A protein surface that mixes charged side chains, nonpolar side chains and exposed backbone poses a chemical problem: a binder must cover the greasy parts without leaving the polar groups stripped of water and unpaired. The site considered here, on gluconokinase from Hypocreales, is such a surface.

Target sequence: MAASPTSTNGNTSSVNGENGRKSTDGQQSWILFISGPTGSGKSSIAEFLASNLKARFIEGDDLHPKTNIEKMHRGEALTDQDRQGWLEAINEQATAFNKDKEQSPNHHHLIITCSALKRAHRDVLRESCLKAGYSLVHFFFLDAPEAELKRRTEARKNHFAKANLVHSQFEALERPRIDEYDATIISVVPPLESVQNDTLNVALQLINRR

Starting minibinder sequence: MSEEEKESKKKYEELMKEIKEILKRGGKNITKKDIDKIDEIFEKMYENATSDALLSKVSKLYAFVSLYLFSLK

Predicted structure:
Amino acid sequence: MAASPTSTNGNTSSVNGENGRKSTDGQQSWILFISGPTGSGKSSIAEFLASNLKARFIEGDDLHPKTNIEKMHRGEALTDQDRQGWLEAINEQATAFNKDKEQSPNHHHLIITCSALKRAHRDVLRESCLKAGYSLVHFFFLDAPEAELKRRTEARKNHFAKANLVHSQFEALERPRIDEYDATIISVVPPLESVQNDTLNVALQLINRR
Amino acid sequence: MSEEEKESKKKYEELMKEIKEILKRGGKNITKKDIDKIDEIFEKMYENATSDALLSKVSKLYAFVSLYLFSLK
């Protein structure tokens, strides 16, 4: 039983629409997106959460077509058309995961990294995941000043981004507004351990309806 | 604590009070204008924070306010 959300202190929430009372197979899944610009530490946070919450981790960048990967490696910005195919691939993977419960010991819950810098990107992912039957869909948007992320990106190897890509991402960035209720901004300026703990605490509140 | 940190913490408290007053005054009838104002206040909080501890506090407050507003729907 990996029923999310389980209430420990009477905060049993039913945001599960008509499917939230399905007691038969007890298979309620949640999905968490770890979003934000290059250099924000999406993978590190996602790995930490997946381990602590017993969820499958999928690196969203792995779902880019090769042409997108080459563009990002050269520091080129992706077009809207480039991103459309990528978001569709992410949505297909999340949908397939929710239907195929034999892929891992953590088969009921999913964590995906995806920059999802614009509201429209998050809307596409959100709408598809809710339609696929996830009982909770939430975005953790990792945030830091542009200069901080430029510095982090320039220090890293084996990543697709350069400092000029960070700048173009900030020009495209649409930080969640407070009325985007399934999105939480998490500052990543503090040390990684603090960010991990901050994010995990919010995730637990959402999963347990706190 | 540095003077900069003291000023930043004081500003955080002032901004947090502004959010609380909006939520208290609006009750269950929070308007879009109120939400826009809360959003502006959070942007100021992120810009004003000078320490890791304060940034973590802002993130926690953001999550709390977001969940509270969702509960009003």

The 73-residue binder faces the target with its second and third helices, and all residues numbered above 73 belong to the target. The structures are models, and the effects on binding are estimates drawn from them without experimental testing. Each variant is made from and compared with the baseline, the best design so far.

## Variant 1: position 70

Swapping the binder's phenylalanine 70 to threonine reduces predicted binding. Phe70, on helix 3, rests against the target's Tyr181. The much shorter threonine may be unable to reach that ring, but the variant cannot be placed reliably on the target, so its contacts are unknown.

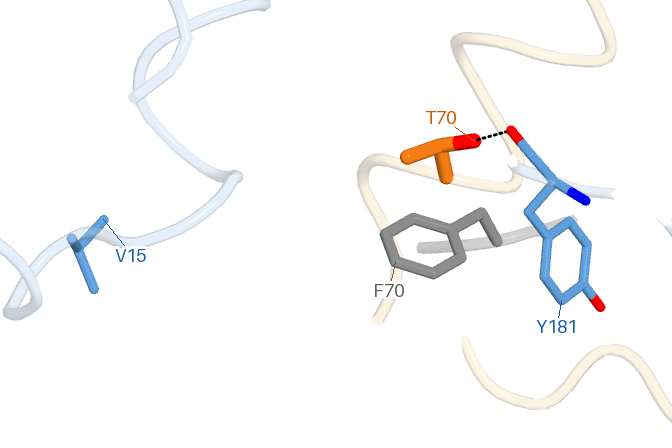
Phenylalanine 70 (gray) to threonine (orange), with the target's Val15 and Tyr181 (blue). Each close-up shows one of several predicted models, with close polar atoms joined by dashes; only those that persist from model to model count as bonds in the text.

## Variant 2: position 38

Changing isoleucine 38 to methionine gives a poorer predicted binder. Ile38, on helix 2, touches the target's Ile178, whereas methionine finds no lasting partner. The binder's Leu69 also loses its contact with Ile178. A compact, branched side chain may hold this nonpolar cluster together better than a flexible one.

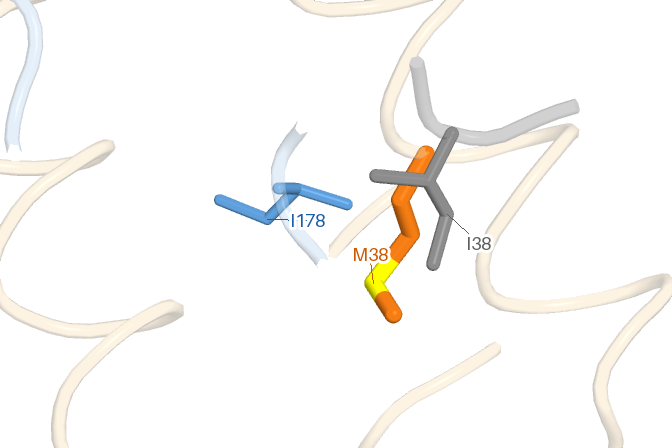
Isoleucine 38 to methionine, with the target's Ile178.

## Variant 3: position 55

The predicted effect of leucine 55 to glutamate is negative. On helix 3, Leu55 lies against the target's Ser187, Val189 and Pro190. Glutamate instead forms a salt bridge with Arg175 but sits near the negative Asp143, and the binder's Ser56 loses its hydrogen bond to Asp198. The new ion pair apparently does not repay these costs.

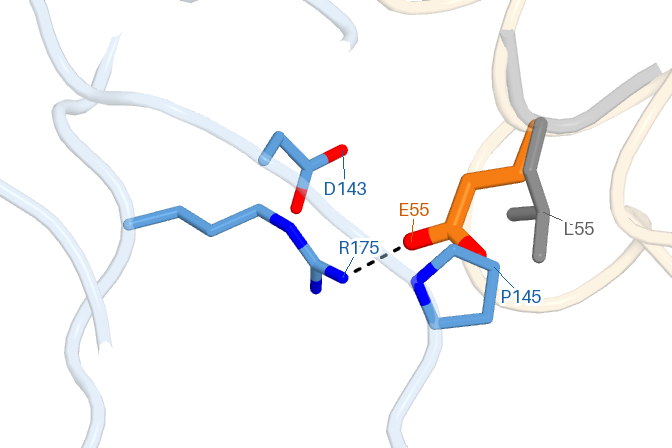
Leucine 55 to glutamate, with the old binder overlaid on the new pose near the target's Asp143, Pro145 and Arg175.

## Variant 4: position 35

With isoleucine 35 changed to tryptophan, predicted binding is reduced. This helix 2 position keeps its contacts with the target's Ile178 and Asp179 and adds Tyr181. Elsewhere, however, the binder's Val65 parts from Ile178 and its Leu55 from Ser187, suggesting that the large ring disturbs the seating of helix 3.

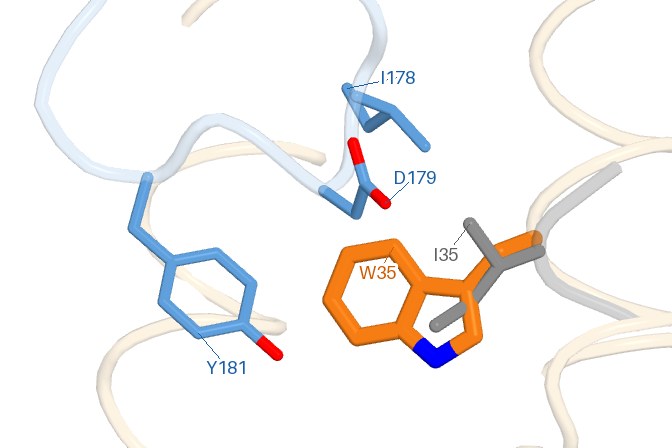
Isoleucine 35 to tryptophan, with the target's Ile178, Asp179 and Tyr181.

## Variant 5: position 66

Swapping serine 66 to threonine leaves predicted binding essentially unchanged. Ser66, on helix 3, hydrogen-bonds to the backbone of the target's Tyr181, while threonine, with its extra methyl group, packs against that residue instead. The exchange seems about even, and the baseline keeps serine.

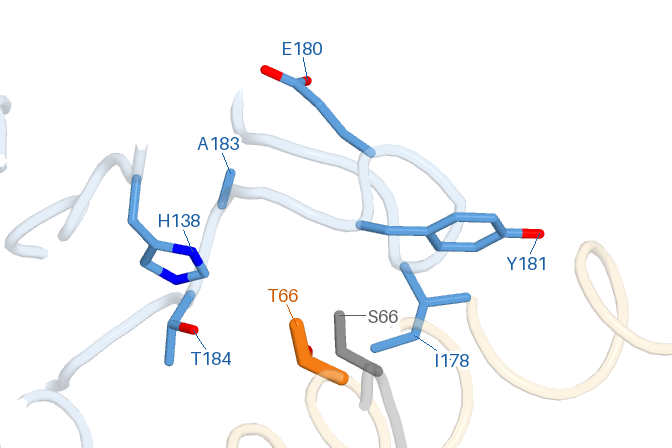
Serine 66 to threonine, with target residues including Ile178, Tyr181 and Ala183.

## Variant 6: position 39

Changing aspartate 39 to tyrosine greatly reduces predicted binding. From helix 2, Asp39 lies against the target's Arg177 and Ile178, forming a salt bridge with the first and a hydrogen bond to the backbone of the second. The variant yields no dependable binding geometry, but a bulky, neutral ring is unlikely to replace both polar interactions.

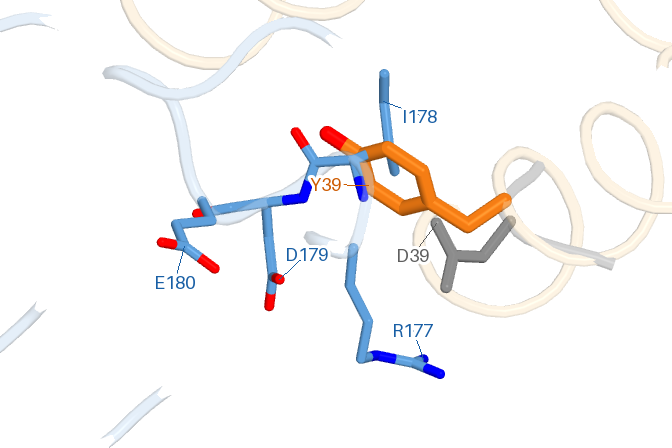
Aspartate 39 to tyrosine, with the variant overlaid on the earlier pose beside the target's Arg177 through Glu180.

## Variant 7: position 59

The serine 59 to leucine variant is a poorer predicted binder. Ser59, on helix 3, touches the target's Ile186 and hydrogen-bonds to the backbone of Ser187. Leucine cannot make that bond, and its shape may offer nothing in return, although the modeled complex is too uncertain to show this.

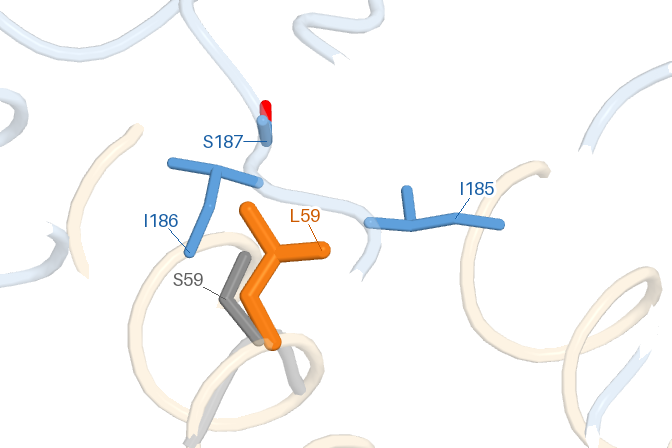
Serine 59 to leucine, with the variant overlaid on the earlier pose beside the target's Ile185, Ile186 and Ser187.

## Variant 8: position 52

Aspartate 52 to valine has a negative predicted effect. Both side chains, early in helix 3, contact the target's Pro190 and Pro191, and the binder's Leu67 even gains a backbone hydrogen bond to Arg209. The contacts do not explain the decline.

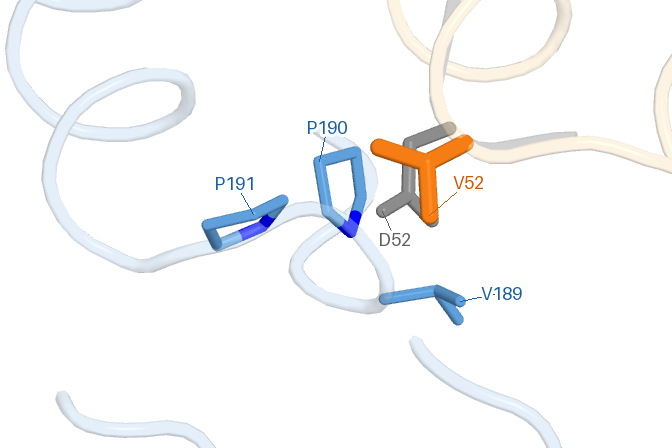
Aspartate 52 to valine, with the target's Val189, Pro190 and Pro191.

## Variant 9: position 63

Swapping alanine 63 to asparagine improves predicted binding. Ala63, on helix 3, touches the target's Val202, whereas asparagine lies against Thr184 and Ile185 and hydrogen-bonds to the Ile185 backbone. An amide is well suited to pairing with a strand's free backbone groups, which plausibly explains the gain.

The wider interface shifts too. The binder's Tyr46 gains contact with Arg175 and its Tyr62 with Arg177, while Asp52 moves from the two prolines to Val189 and Leu55 leaves Pro190. This variant becomes the baseline.

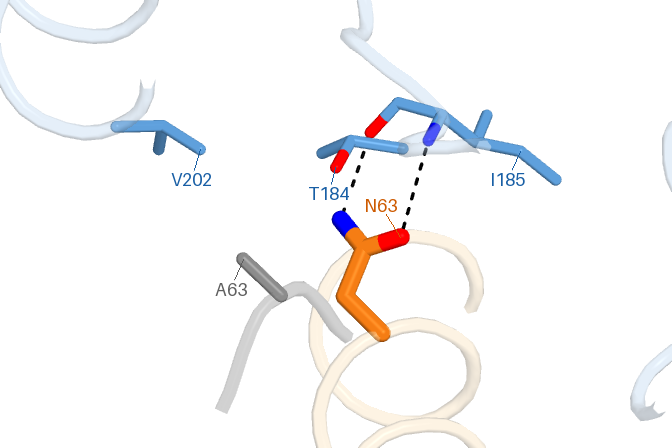
Alanine 63 to asparagine, with the target's Thr184, Ile185 and Val202.

## Variant 10: position 52

With aspartate 52 changed to histidine, predicted binding stays about the same. Histidine keeps the contact with the target's Val189 and also reaches Pro145. The added contact brings no evident benefit, so Asp52 stays in the baseline.

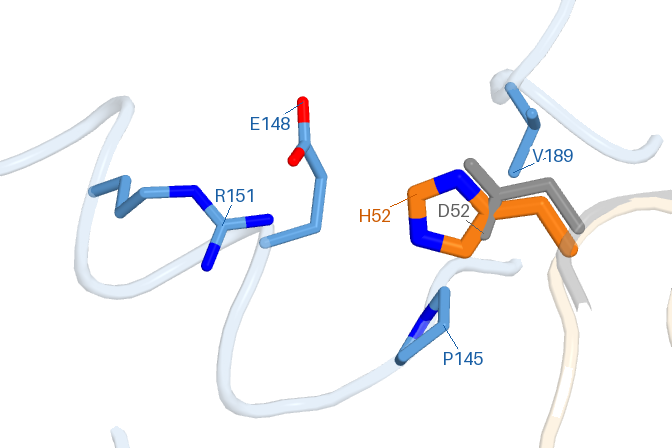
Aspartate 52 to histidine, with the target's Pro145, Glu148, Arg151 and Val189.

## Variant 11: position 38

Isoleucine 38 to glutamate gives a far poorer predicted binder. Like methionine, glutamate gives up the contact with the target's Ile178 and finds no stable replacement. Its heavier penalty may reflect the cost of placing a charge among nonpolar side chains.

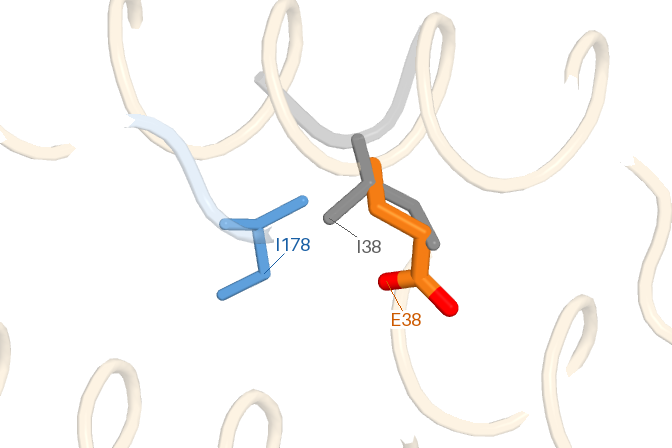
Isoleucine 38 to glutamate, with the target's Ile178.

## Variant 12: position 66

The predicted effect of serine 66 to tryptophan is strongly negative. In the current baseline, Ser66 touches the target's Ile178 and hydrogen-bonds to its backbone. Tryptophan spreads across His138, Ile178, Tyr181 and Ala183, bonding to the Ala183 backbone instead. The binder's Phe70 gains Arg209 and its Tyr62 gains Thr184, but Tyr62 loses both its packing and its hydrogen bond with Arg177. The bulky ring probably displaces interactions worth more than those it adds.

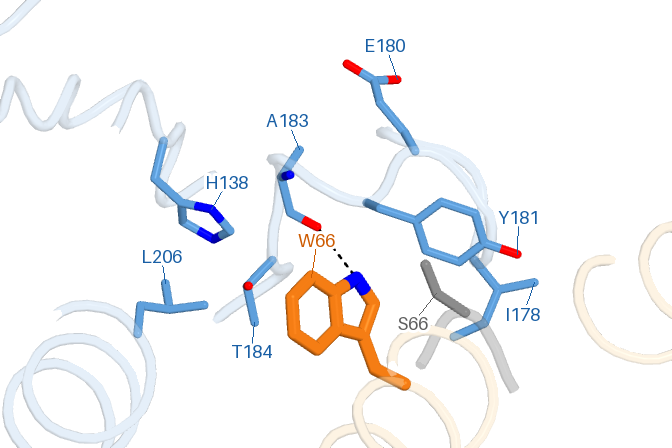
Serine 66 to tryptophan, with target residues including His138, Ile178, Tyr181 and Ala183.

## Variant 13: position 70

Changing phenylalanine 70 to lysine gives a better predicted binder. Lysine rests against the target's Tyr181 just as phenylalanine does, so the contacts alone do not explain the gain. Its long chain may supply reach that threonine lacks, and its positive charge may suit a loop carrying Asp179 and Glu180. Lys70 joins Asn63 in the baseline.

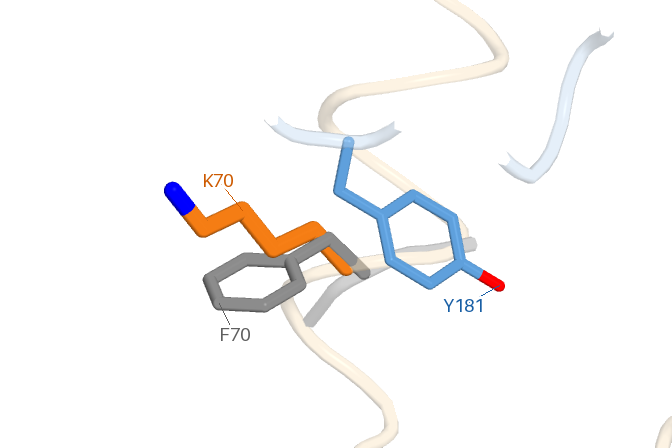
Phenylalanine 70 to lysine, with the target's Tyr181.

## Variant 14: position 36

Swapping aspartate 36 to tryptophan reduces predicted binding. Asp36, on helix 2, forms a salt bridge with the target's Arg177, while tryptophan makes no persistent contact. The neighboring Ile35 also loses touch with Asp179. Complementary charge appears more useful here than a large surface.

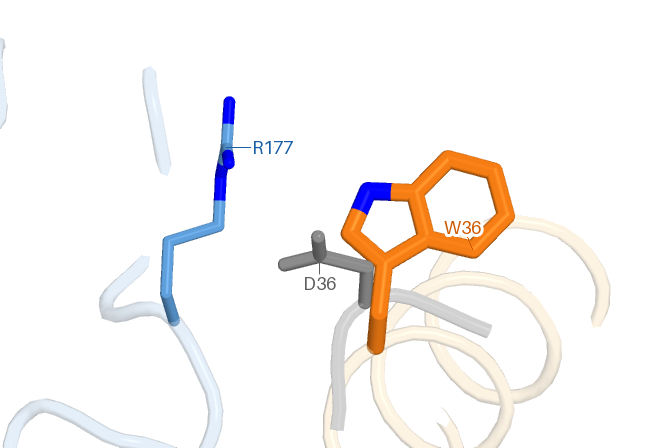
Aspartate 36 to tryptophan, with the target's Arg177.

## Variant 15: position 59

Serine 59 to isoleucine has a positive predicted effect. In this baseline Ser59 only touches the target's Ile185, with no hydrogen bond to lose. Isoleucine extends the packing to Asp143 and Ser187, which seems to outweigh the loss of Asn63's contact with Thr184. Leucine was tried on a different baseline, so its opposite result could reflect either shape or context. Ile59 is carried forward.

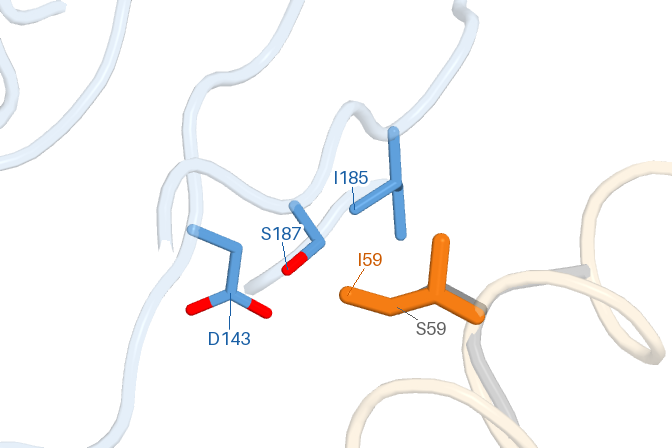
Serine 59 to isoleucine, with the target's Asp143, Ile185 and Ser187.

## Variant 16: position 59

With isoleucine 59 changed to asparagine, predicted binding is reduced. Asparagine still touches the target's Ile185 and forms a hydrogen bond to Asp143, but gives up the packing against Asp143 and Ser187. That bond may be too little to offset both the lost fit and the cost of drawing an amide out of water.

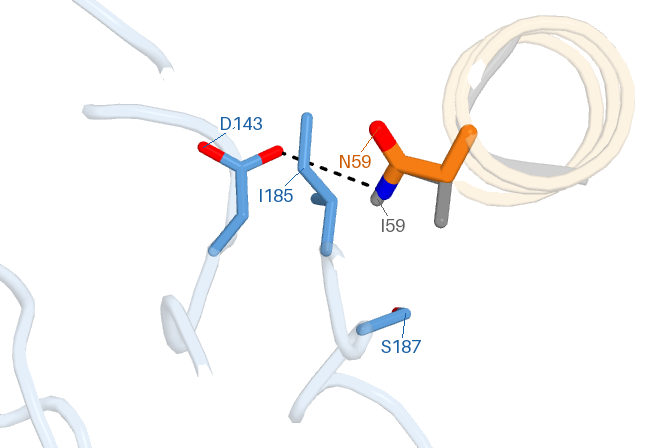
Isoleucine 59 to asparagine, with the target's Asp143, Ile185 and Ser187.

## Variant 17: position 52

Changing aspartate 52 to asparagine improves predicted binding. Asp52 now lies near the target's negative Glu148 while touching Val189. Asparagine keeps Val189, adds Pro145 and removes the charge with little change in size. Relief of repulsion is a plausible cause, but valine and histidine also removed the negative charge, on earlier baselines, without benefit, so shape, polarity or context probably matters too. Asn52 is kept.

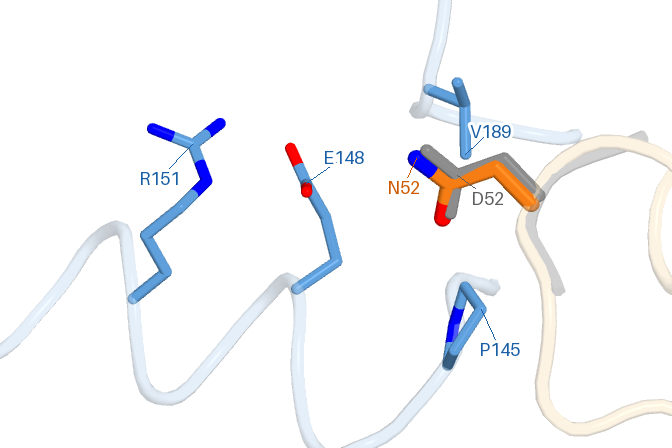
Aspartate 52 to asparagine, with the target's Pro145, Glu148, Arg151 and Val189.

## The resulting design

The best design is a far better predicted binder than the starting one. It combines aspartate 52 to asparagine, serine 59 to isoleucine, alanine 63 to asparagine and phenylalanine 70 to lysine, all on helix 3.

Final sequence: MSEEEKESKKKYEELMKEIKEILKRGGKNITKKDIDKIDEIFEKMYENATSNALLSKVIKLYNFVSLYLKSLK

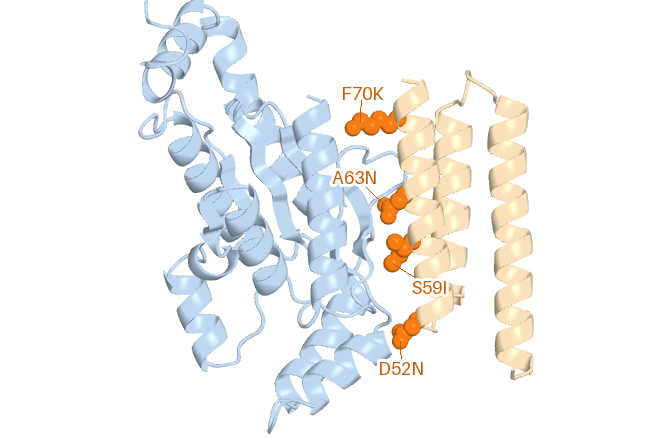
The final complex, with the target pale blue, the binder pale orange and the side chains that differ from the start as orange spheres.

The predictions favor a binder that surrounds the target's Ile178 with nonpolar and aromatic side chains, here Ile38, Phe42, Tyr62, Val65 and Leu69. Along the same target loop, the binder's Asp39 and Tyr62 hydrogen-bond to backbone, and a long side chain such as Lys70 lies against Tyr181. Aspartate is preferred to the large aromatics tried at binder positions 36 and 39, although neither salt bridge to Arg177 persists in the final model.

Toward the target's strands, the predictions favor an amide at binder position 63 to pair with the Ile185 backbone and isoleucine at 59 to pack beside it. A small, neutral, polar residue suits position 52, near Pro145 and Val189. They disfavor glutamate at 38 or 55, methionine at 38, threonine at 70, and tryptophan at 35 or 66, where new contacts come at the expense of existing ones.